Target, a bacterial Rieske 2Fe-2S domain-containing protein: MKASSDYSPGTSRPAGEYPVGQASDFSERQARVFVINGIEIGVYRRGSRFYAYRNTCPHQGGPVCEGMVLGKVEPNVEGDRTITGERFSEDLLHIVCPWHGYEYDLTTGRCVTDSRMRLRTHDVVQRGEELYVRA

Starting antibody Fv: VH: EVQLQESGPGLVKPSETLSLTCTVSGDSVTNGPWNWIRQPPGRALEWMGYITRVGRTYYSLSLRSRITISRDTSKNQYSLRLSSVTAADTAMYYCALIDFSSFALAYWGQGTTVTVSS VL: DIVLTQSPSSLSASVGDRVTITCRASESIKKGRYTFLHWFQQKPGKAPKLLIYLASKLQSGVPSRFSGSGSGTDFTLTISSLQPEDFATYYCQQLTFKSSTFGQGTKLEIK

Predicted starting complex, target first:
């Protein structure tokens, strides 16, 4: 069964858990966005872990989970130690809200530049290959 | 390696609806955003609109009253409908996709010409 | 509604010349530390090709003689030494989540 962006709860399962598909359905640089009880929730994969956030930027409500996922900007260092430009780091991924460019740590949802702002987090439960979001 | 291919009638009569389809391969149409851009002969590129990963649409102000963009997940396609066409809608029409690593239109179809004429 | 104005509308240049094309936005298009301003090359009968993204970053496979600079409202595409294949029309584009506009284009012709 493949997850869709418009999903209704199915048969018997723990209350408040909504299936979002299988682990293999997710890439690491793009959220899949689901509508769960009228709420848009983006689900990110990072290695073997999954992170879910409400698709609402705390700044002014922009669709944060539909923005870029970029790494930290670092100098591009060659084998002879010269710098030939910039590259994006694979180690620290940020979710970039498409409205005003606010950035959030992919694994914590915390705003990089303003510690008072944080994405609303939802738990992801994995049972075998199946993924569920608590909402 | 996403590939995009426009298809549809090359000739549309005035006042009728222009209807085009973009067939997507190498990616799922449930991703996005999926764009339509047009270019009248000898003129500049004009962004028309796009459809997002959740199916929400955004349209240019000048076309908003006449345009519909939709997707068909079973065929892995998205479509453009432009109603009440006139000769001013004669153009090359492109489908295009934003690349996730740049947030820029890195993937384009080859384009299809639509002529509006009686 | 953001208007992008390119200058010049056309120019003639010779192989080996340095060429500069400007793009001015009617209001700032900076979002946080990013500017969603992109540059495209288009040859007749072909789809546009992405050259520069986020104002200054070089797209993969694009020669390093192309560079972009600028912030806020004023942006520049530079070709450091023109090659025969660089004669084309160039467009800037702003692309936000809600909307996008293109500049009117700059036609670069062989002198």
């Amino acid at each position: 069964m493949k997850a869709s962006s418009d999903y209704s709860p199915g048969t018997s399962r723990p209350a408040g858990e909504y299936p979002v598909g299988q682990a293999s359905d997710f890439s690491e640089r793009q959220a899949r966005v689901f509508v769960i009880n009228g709420i848009e929730i983006g689900v990110y994969r990072r290695g073997s872990r999954f992170y879910a956030y409400r698709n609402t930027c705390p700044h002014q409500g922009g669709p944060v989970c539909e923005g870029m996922v970029l790494g930290k900007v670092e100098p591009n260092v060659e084998g002879d130690r010269t710098i030939t430009g910039e590259r994006f780091s694979e180690d620290l991924l940020h979710i970039v809200c498409p409205w005003h460019g606010y950035e959030y740590d992919l694994t914590t949802g915390r705003c990089v530049t303003d510690s008072r702002m944080r994405l609303r987090t939802h738990d992801v439960v994995q049972r075998g290959e199946e993924l569920y979001v608590r909402a | 390696e996403v590939q995009l291919q426009e298809s549809g009638p090359g000739l549309v009569k005035p006042s009728e609806t222009l209807s085009l389809t973009c067939t997507v391969s190498g990616d799922s149409v449930t991703n996005g955003p999926w764009n339509w851009i047009r270019q009248p002969p000898g003129r500049a590129l004009e962004w028309m609109g796009y459809i997002t990963r959740v199916g929400r649409t955004y349209y240019s102000l000048s076309l908003r009253s006449r345009i519909t963009i939709s997707r068909d997940t079973s065929k892995n396609q998205y479509s453009l409908r432009l109603s009440s066409v006139t000769a001013a809608d004669t153009a090359m029409y492109y489908c295009a996709l934003i690349d996730f690593s740049s947030f820029a239109l890195a993937y384009w179809g080859q384009g299809t010409t639509v002529t509006v004429s009686s | 509604d953001i208007v992008l104005t390119q200058s010049p509308s056309s120019l003639s240049a010779s192989v080996g010349d340095r060429v500069t094309i400007t793009c001015r936005a009617s209001e700032s298009i900076k979002k946080g530390r990013y500017t969603f301003l992109h540059w495209f090359q288009q040859k007749p009968g072909k789809a546009p090709k992405l050259l520069i993204y986020l104002a200054s970053k070089l797209q993969s496979g694009v020669p390093s003689r192309f560079s972009g600079s600028g912030s806020g409202t004023d942006f520049t595409l530079t070709i450091s030494s023109l090659q025969p294949e660089d004669f084309a029309t160039y467009y800037c584009q702003q692309l936000t989540f809600k909307s996008s506009t293109f500049g009117q284009g700059t036609k670069l012709e062989i002198k």

The site combines strands and loops of the target. At the start, the heavy chain covers target Gln30, Val33, Glu40 and the stretch from Glu66 to Met68. The light chain reaches from target Met68 and Leu70 across to Val96, the Pro98 to His100 loop and Glu103. Numbering runs sequentially along each chain, with no antibody scheme applied. All structures and binding changes here come from a computational model's assessment of predicted interfaces, not from measurement. The starting design is the first lead.

Heavy-chain R53N + F103V is predicted to be very harmful, and the model cannot place the mutant with confidence. In the lead, heavy-chain Arg53 lies against target Gln30 and Glu66 and hydrogen bonds to the backbone of Ala31 and Glu66. Heavy-chain Phe103 covers target Gly67 and Met68. Both replacements are shorter and may fail to reach these partners.

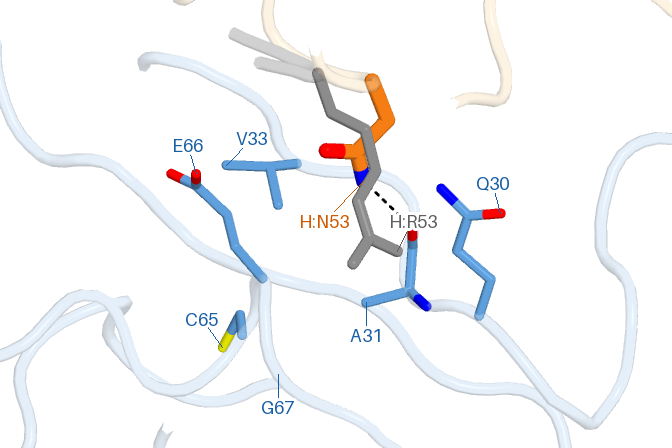
Heavy-chain R53N near target Gln30, Ala31 and Glu66, with the old side chain gray, the new one orange and target residues blue. Only one of the repeated predictions is pictured each time, with dashes for its possible hydrogen bonds; a bond that most other predictions lack is treated as absent in the text.

With heavy-chain R56P + S101M + F103Y and light-chain R33P, predicted binding is greatly reduced. No reliable pose emerges. The prolines remove the salt bridges from heavy-chain Arg56 to target Glu40 and Glu66, and from light-chain Arg33 to target Glu103. They could also distort their loops, though no single mutation can be blamed.

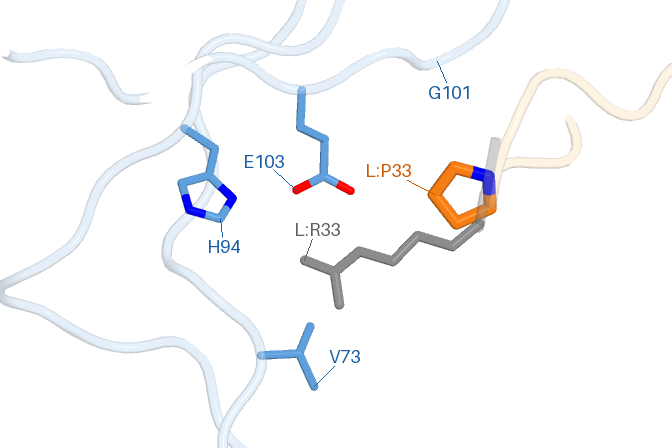
Light-chain R33P beside target Val73, His94 and Glu103.

Heavy-chain R53Y + S101A with light-chain G32D + R33A badly underperforms in silico, leaving the pose uncertain. The lead's light-chain Gly32 makes a backbone-to-backbone hydrogen bond with target His100. Adding an aspartate there while removing two arginines makes the binder more negative, plausibly a poor match for target Glu66 and Glu103.

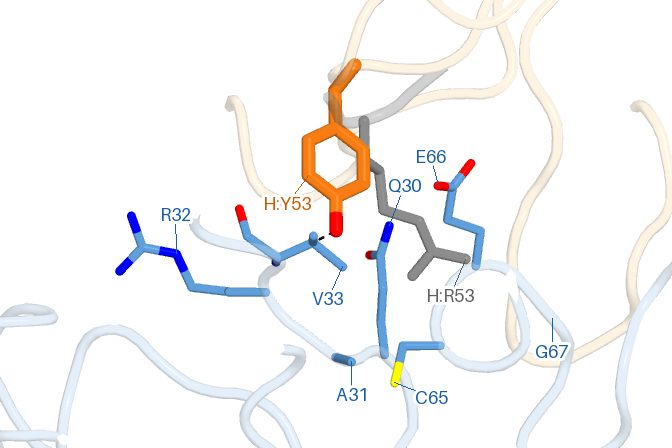
Heavy-chain R53Y among target Gln30, Ala31, Val33 and Glu66.

Heavy-chain T52P + light-chain R33W is predicted to do severe harm, with no dependable complex to inspect. Proline cannot supply the hydrogen bond that heavy-chain Thr52 gives target Glu66, and tryptophan offers bulk but no charge to target Glu103. Either could contribute.

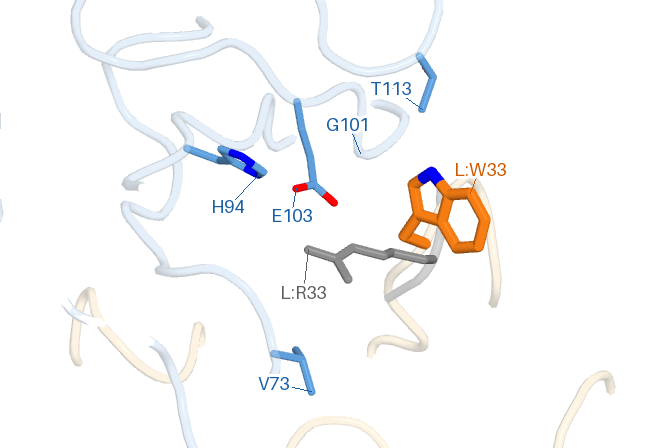
Light-chain R33W, laid onto the earlier design's pose, near target Val73, His94 and Glu103.

For light-chain G32S + F36Y, predicted binding falls sharply and the placement is unresolved. Serine restricts the backbone at the glycine that bonds to target His100, while tyrosine adds a hydroxyl to the ring resting on target Met68. These are modest changes, and the lead's contacts do not explain so large a loss.

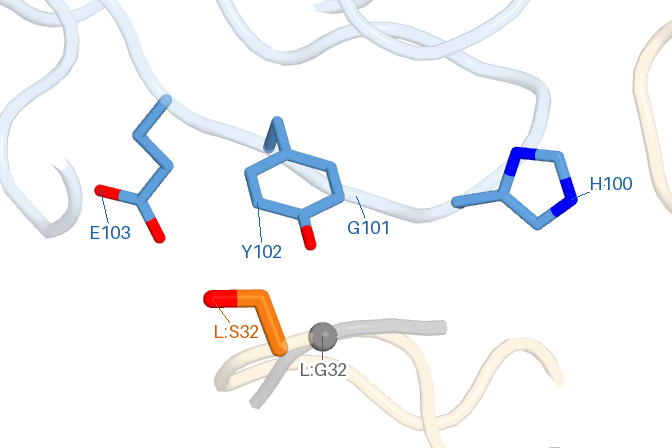
Light-chain G32S next to target His100, Gly101 and Tyr102.

Heavy-chain V54E + F100W + S101G with light-chain Y34F falls far behind in silico and yields no trustworthy pose. Heavy-chain Val54 sits against target Val33 and Glu66, so a glutamate there may be repelled. The mutant also enlarges the heavy-chain ring at target Gln30, loosens that loop with glycine, and removes the light-chain hydroxyl that bonds to target Glu103.

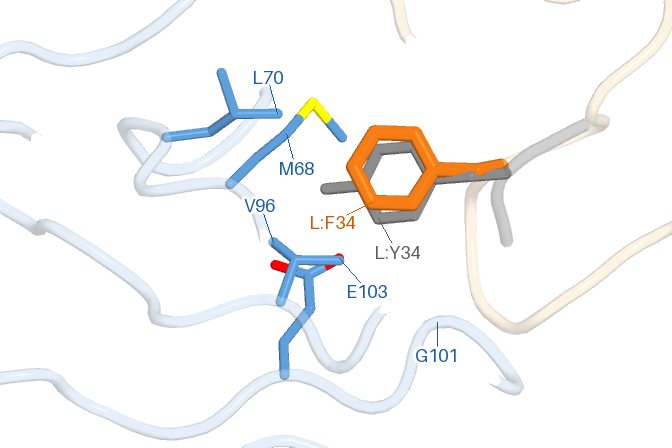
Light-chain Y34F with target Met68, Leu70, Val96 and Glu103.

Heavy-chain T52R + light-chain Y34F is predicted to be harmless, without a gain, so the lead stays. Heavy-chain Arg52 forms salt bridges with target Glu40 and Glu66, but heavy-chain Arg56 loses its own to Glu66, which looks like one arginine standing in for another. Light-chain Phe34 gives up the hydrogen bond to target Glu103 yet still lies against Met68, Leu70, Val96 and Glu103. The hydroxyl appears dispensable here.

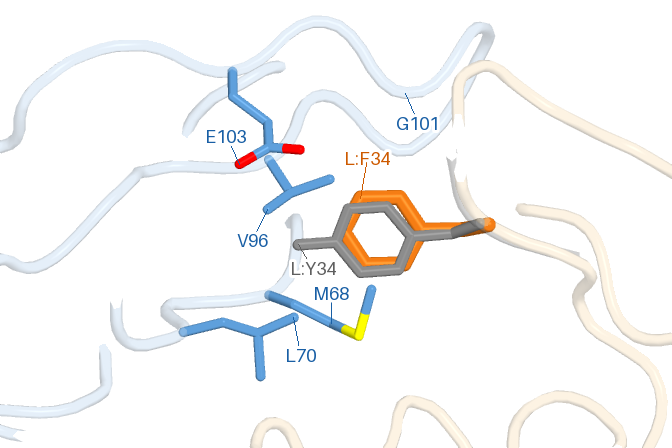
Light-chain Y34F against target Met68, Leu70, Val96 and Glu103.

Heavy-chain R53H + F103I strongly reduces predicted binding, and the model finds no convincing placement. Histidine lacks arginine's reach toward the target backbone at Ala31 and Glu66, and isoleucine lacks the flat face that covers target Gly67 and Met68. This same pair of positions has failed together before, so their effects remain entangled.

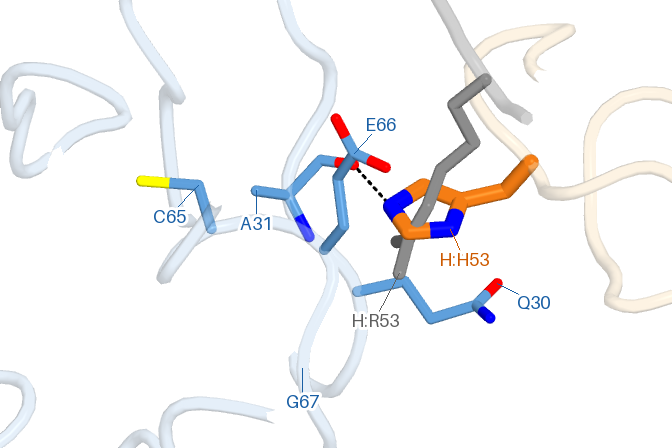
Heavy-chain R53H near target Gln30, Ala31 and Glu66.

With heavy-chain T52N + F100M, predicted binding is essentially unchanged. Heavy-chain Asn52 preserves the hydrogen bond to target Glu66. Where phenylalanine meets only target Gln30, the flexible heavy-chain Met100 also reaches Gly67 and Met68 and pairs its backbone with that of Val69. Elsewhere, light-chain Phe97 comes away from target Pro63. The added contacts bring no net advantage, and neither mutation is kept.

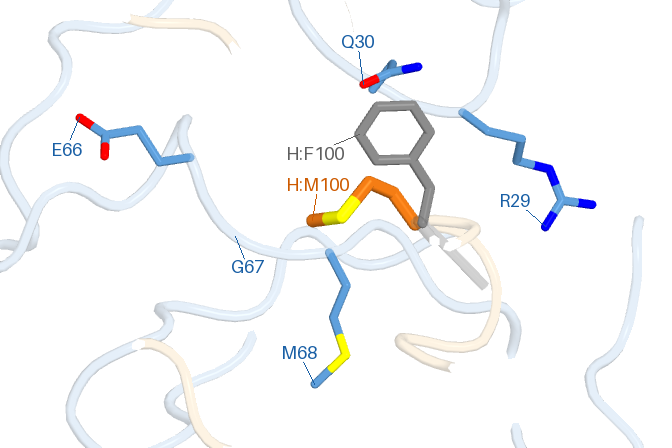
Heavy-chain F100M beside target Gln30, Gly67 and Met68.

Heavy-chain N31L + R56K with light-chain K31L + F97V is predicted to be highly harmful, and its pose is unreliable. The leucines replace polar side chains near target Gln30 and the Trp99 loop. Lysine keeps the charge of heavy-chain Arg56 but may bridge target Glu40 and Glu66 less well. Valine removes the light-chain ring that spans target Pro63, Glu66 and Pro98. Their shares of the loss are unknown.

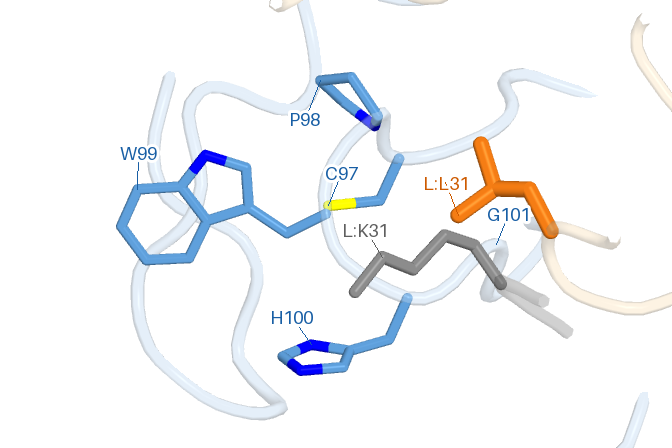
Light-chain K31L by target Trp99, His100 and Gly101.

Heavy-chain R53L + F100Q performs about as well as the lead in silico and is not retained. Heavy-chain Leu53 trades arginine's backbone hydrogen bonds for nonpolar contact with target Val33, while heavy-chain Gln100 rests on target Gln30 as phenylalanine does. Arginine at 53 is therefore replaceable, at least in this pairing.

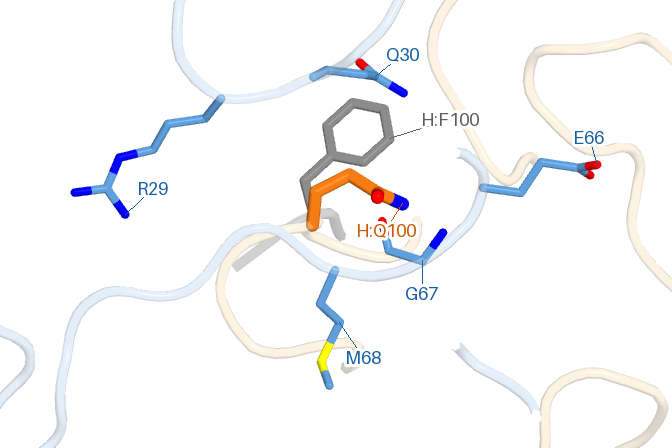
Heavy-chain F100Q near target Arg29, Gln30 and Gly67.

Heavy-chain V54G + light-chain Y34F outperforms the starting design in silico and becomes the current lead. Heavy-chain Gly54 loses valine's packing but hydrogen bonds to target Glu66 through its backbone, as heavy-chain Arg53 now does too. Heavy-chain Thr52 loses its hydrogen bond to that glutamate and Arg56 its salt bridge. Light-chain Phe34 keeps its packing without the hydroxyl. Removing the valine may let the loop settle around the target carboxylate, though neither mutation is tested alone.

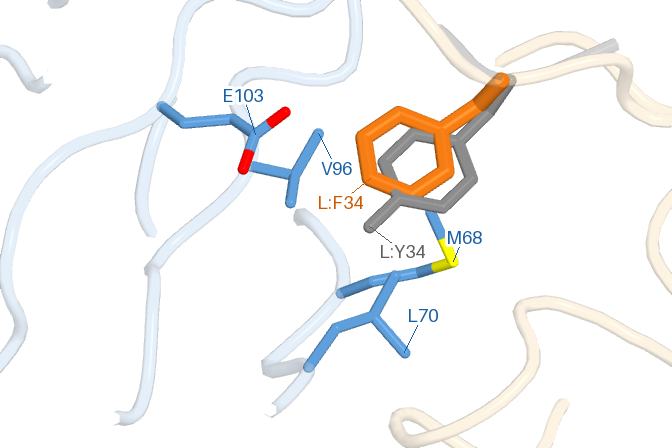
Light-chain Y34F facing target Met68, Leu70, Val96 and Glu103.

Heavy-chain T52S + F100K is predicted to be harmful relative to this new lead. Heavy-chain Ser52 only grazes target Glu66. In the current lead, heavy-chain Phe100 contacts target Arg29, Gln30 and Val69 and pairs with the Val69 backbone, whereas lysine keeps only Gln30. A positive charge near target Arg29 may be unwelcome, and small additions on the light-chain side do not compensate.

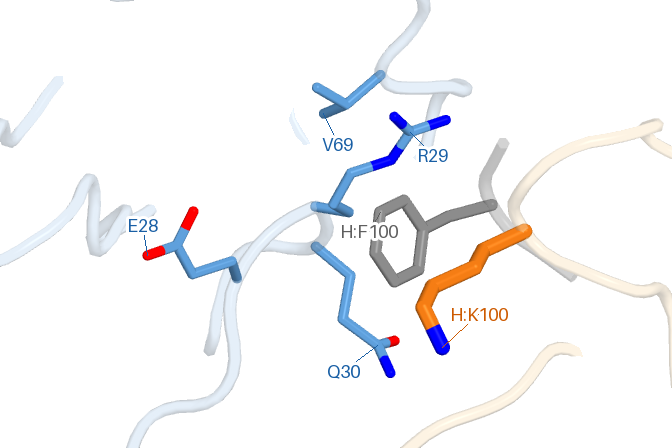
Heavy-chain F100K with target Arg29, Gln30 and Val69.

Predicted binding is improved by heavy-chain F100Q + light-chain G32R, and both are carried forward. Heavy-chain Gln100 keeps the backbone pairing with target Val69 and adds hydrogen bonds to the backbone of Ala31 and Gly67, a job suited to an amide. Heavy-chain Arg53 loses its bond to target Gly67. Light-chain Arg32 exchanges glycine's backbone bond for packing along target His100, Gly101 and Tyr102. The earlier F100Q mutant lacks these new hydrogen bonds, so glutamine's role seems to depend on its neighbors.

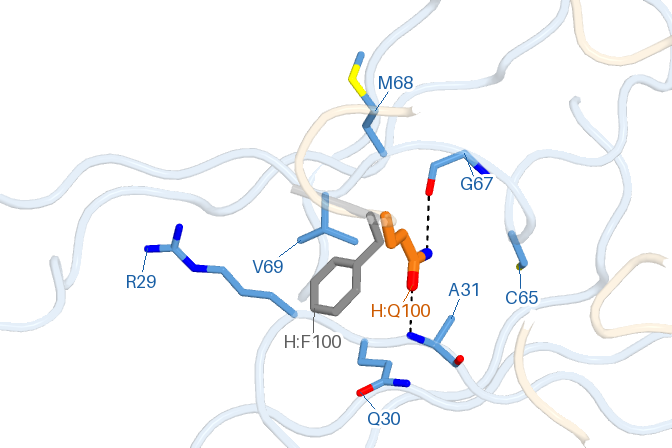
Heavy-chain F100Q among target Gln30, Ala31, Gly67 and Val69.

Heavy-chain T30R + P33H + R53L + F103Y is predicted to be helpful and takes over as the current lead. Heavy-chain Arg30 replaces threonine's hydrogen bond to target Arg32 with packing on Arg32 and Phe34 and a bond to the Val33 backbone, despite the like charge nearby. Heavy-chain His33, where proline hardly makes contact, and Tyr103 both hydrogen bond to the target Glu66 backbone. Heavy-chain Leu53 gives up arginine's polar links to that glutamate and nestles against target Ala31, Val33 and Glu66, while heavy-chain Thr52 regains its hydrogen bond. The new donors may free position 53 for nonpolar packing, but the gain belongs to the set.

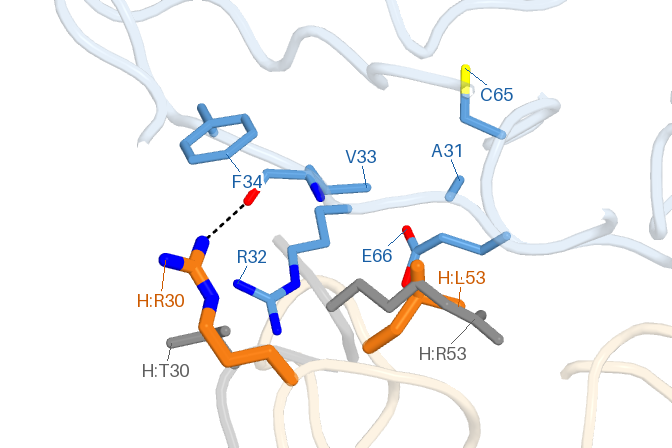
Heavy-chain R53L and T30R with target Ala31, Arg32, Val33, Phe34 and Glu66.

Light-chain R33G + F34L leaves predicted binding about level and is not adopted. Glycine drops the salt bridge to target Glu103, and leucine holds target Leu70 and Val96 but no longer reaches Met68 or Glu103. New hydrogen bonds from light-chain Arg32 to target Thr113 and from light-chain Lys31 to the target Pro98 backbone, in place of Trp99, may offset this. The salt bridge appears optional in this setting.

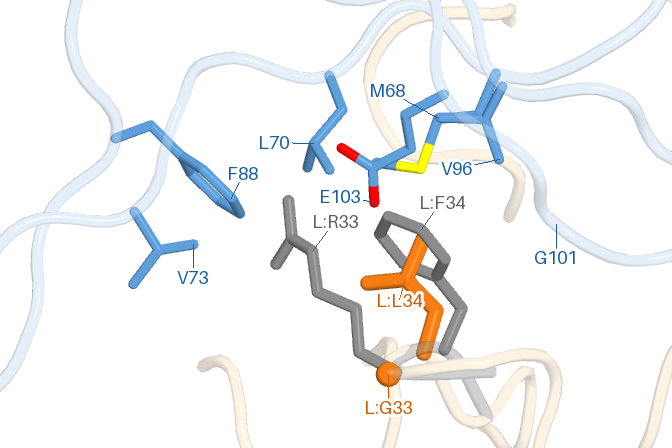
Light-chain F34L and R33G near target Met68, Leu70, Val96 and Glu103.

The best design carries heavy-chain T30R + P33H + R53L + V54G + F100Q + F103Y and light-chain G32R + Y34F. It far outperforms the starting design in silico, with a confidently modelled interface.

Final sequence: VH: EVQLQESGPGLVKPSETLSLTCTVSGDSVRNGHWNWIRQPPGRALEWMGYITLGGRTYYSLSLRSRITISRDTSKNQYSLRLSSVTAADTAMYYCALIDQSSYALAYWGQGTTVTVSS VL: DIVLTQSPSSLSASVGDRVTITCRASESIKKRRFTFLHWFQQKPGKAPKLLIYLASKLQSGVPSRFSGSGSGTDFTLTISSLQPEDFATYYCQQLTFKSSTFGQGTKLEIK

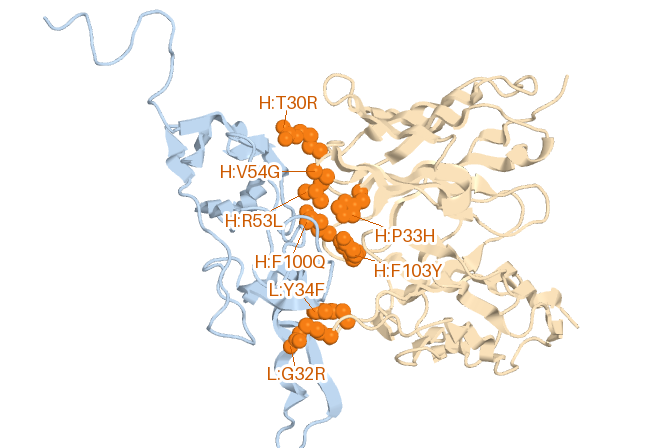
The whole final complex, with the target pale blue, the binder pale orange and side chains that differ from the start as orange spheres.

Against this target, the predictions favor hydrogen-bond donors gathered around Glu66 and the exposed backbone nearby. Heavy-chain Thr52 and the backbone of Gly54 engage the glutamate, His33 and Tyr103 bond to its backbone, and Gln100 reaches the target backbone at Ala31, Cys65, Gly67 and Val69. Alongside these, heavy-chain Leu53 suits target Ala31 and Val33, Arg56 pairs with target Glu40, and Arg30 extends the interface to target Phe34.

On the light chain, the predictions favor nonpolar cover: phenylalanine, or possibly leucine, at 34 over target Leu70 and Val96, Phe36 on target Met68, and Phe97 across target Pro63 and Pro98. Light-chain Arg32 fits along the target His100 loop, while the charge pair with target Glu103 can be spared in at least one context.

The predictions argue against new acidic residues near the target's glutamates, prolines at contact positions, lysine at heavy-chain 100, and aliphatic replacements for the ring at heavy-chain 103. Each of these appears only alongside other mutations, so they are cautions drawn from combinations.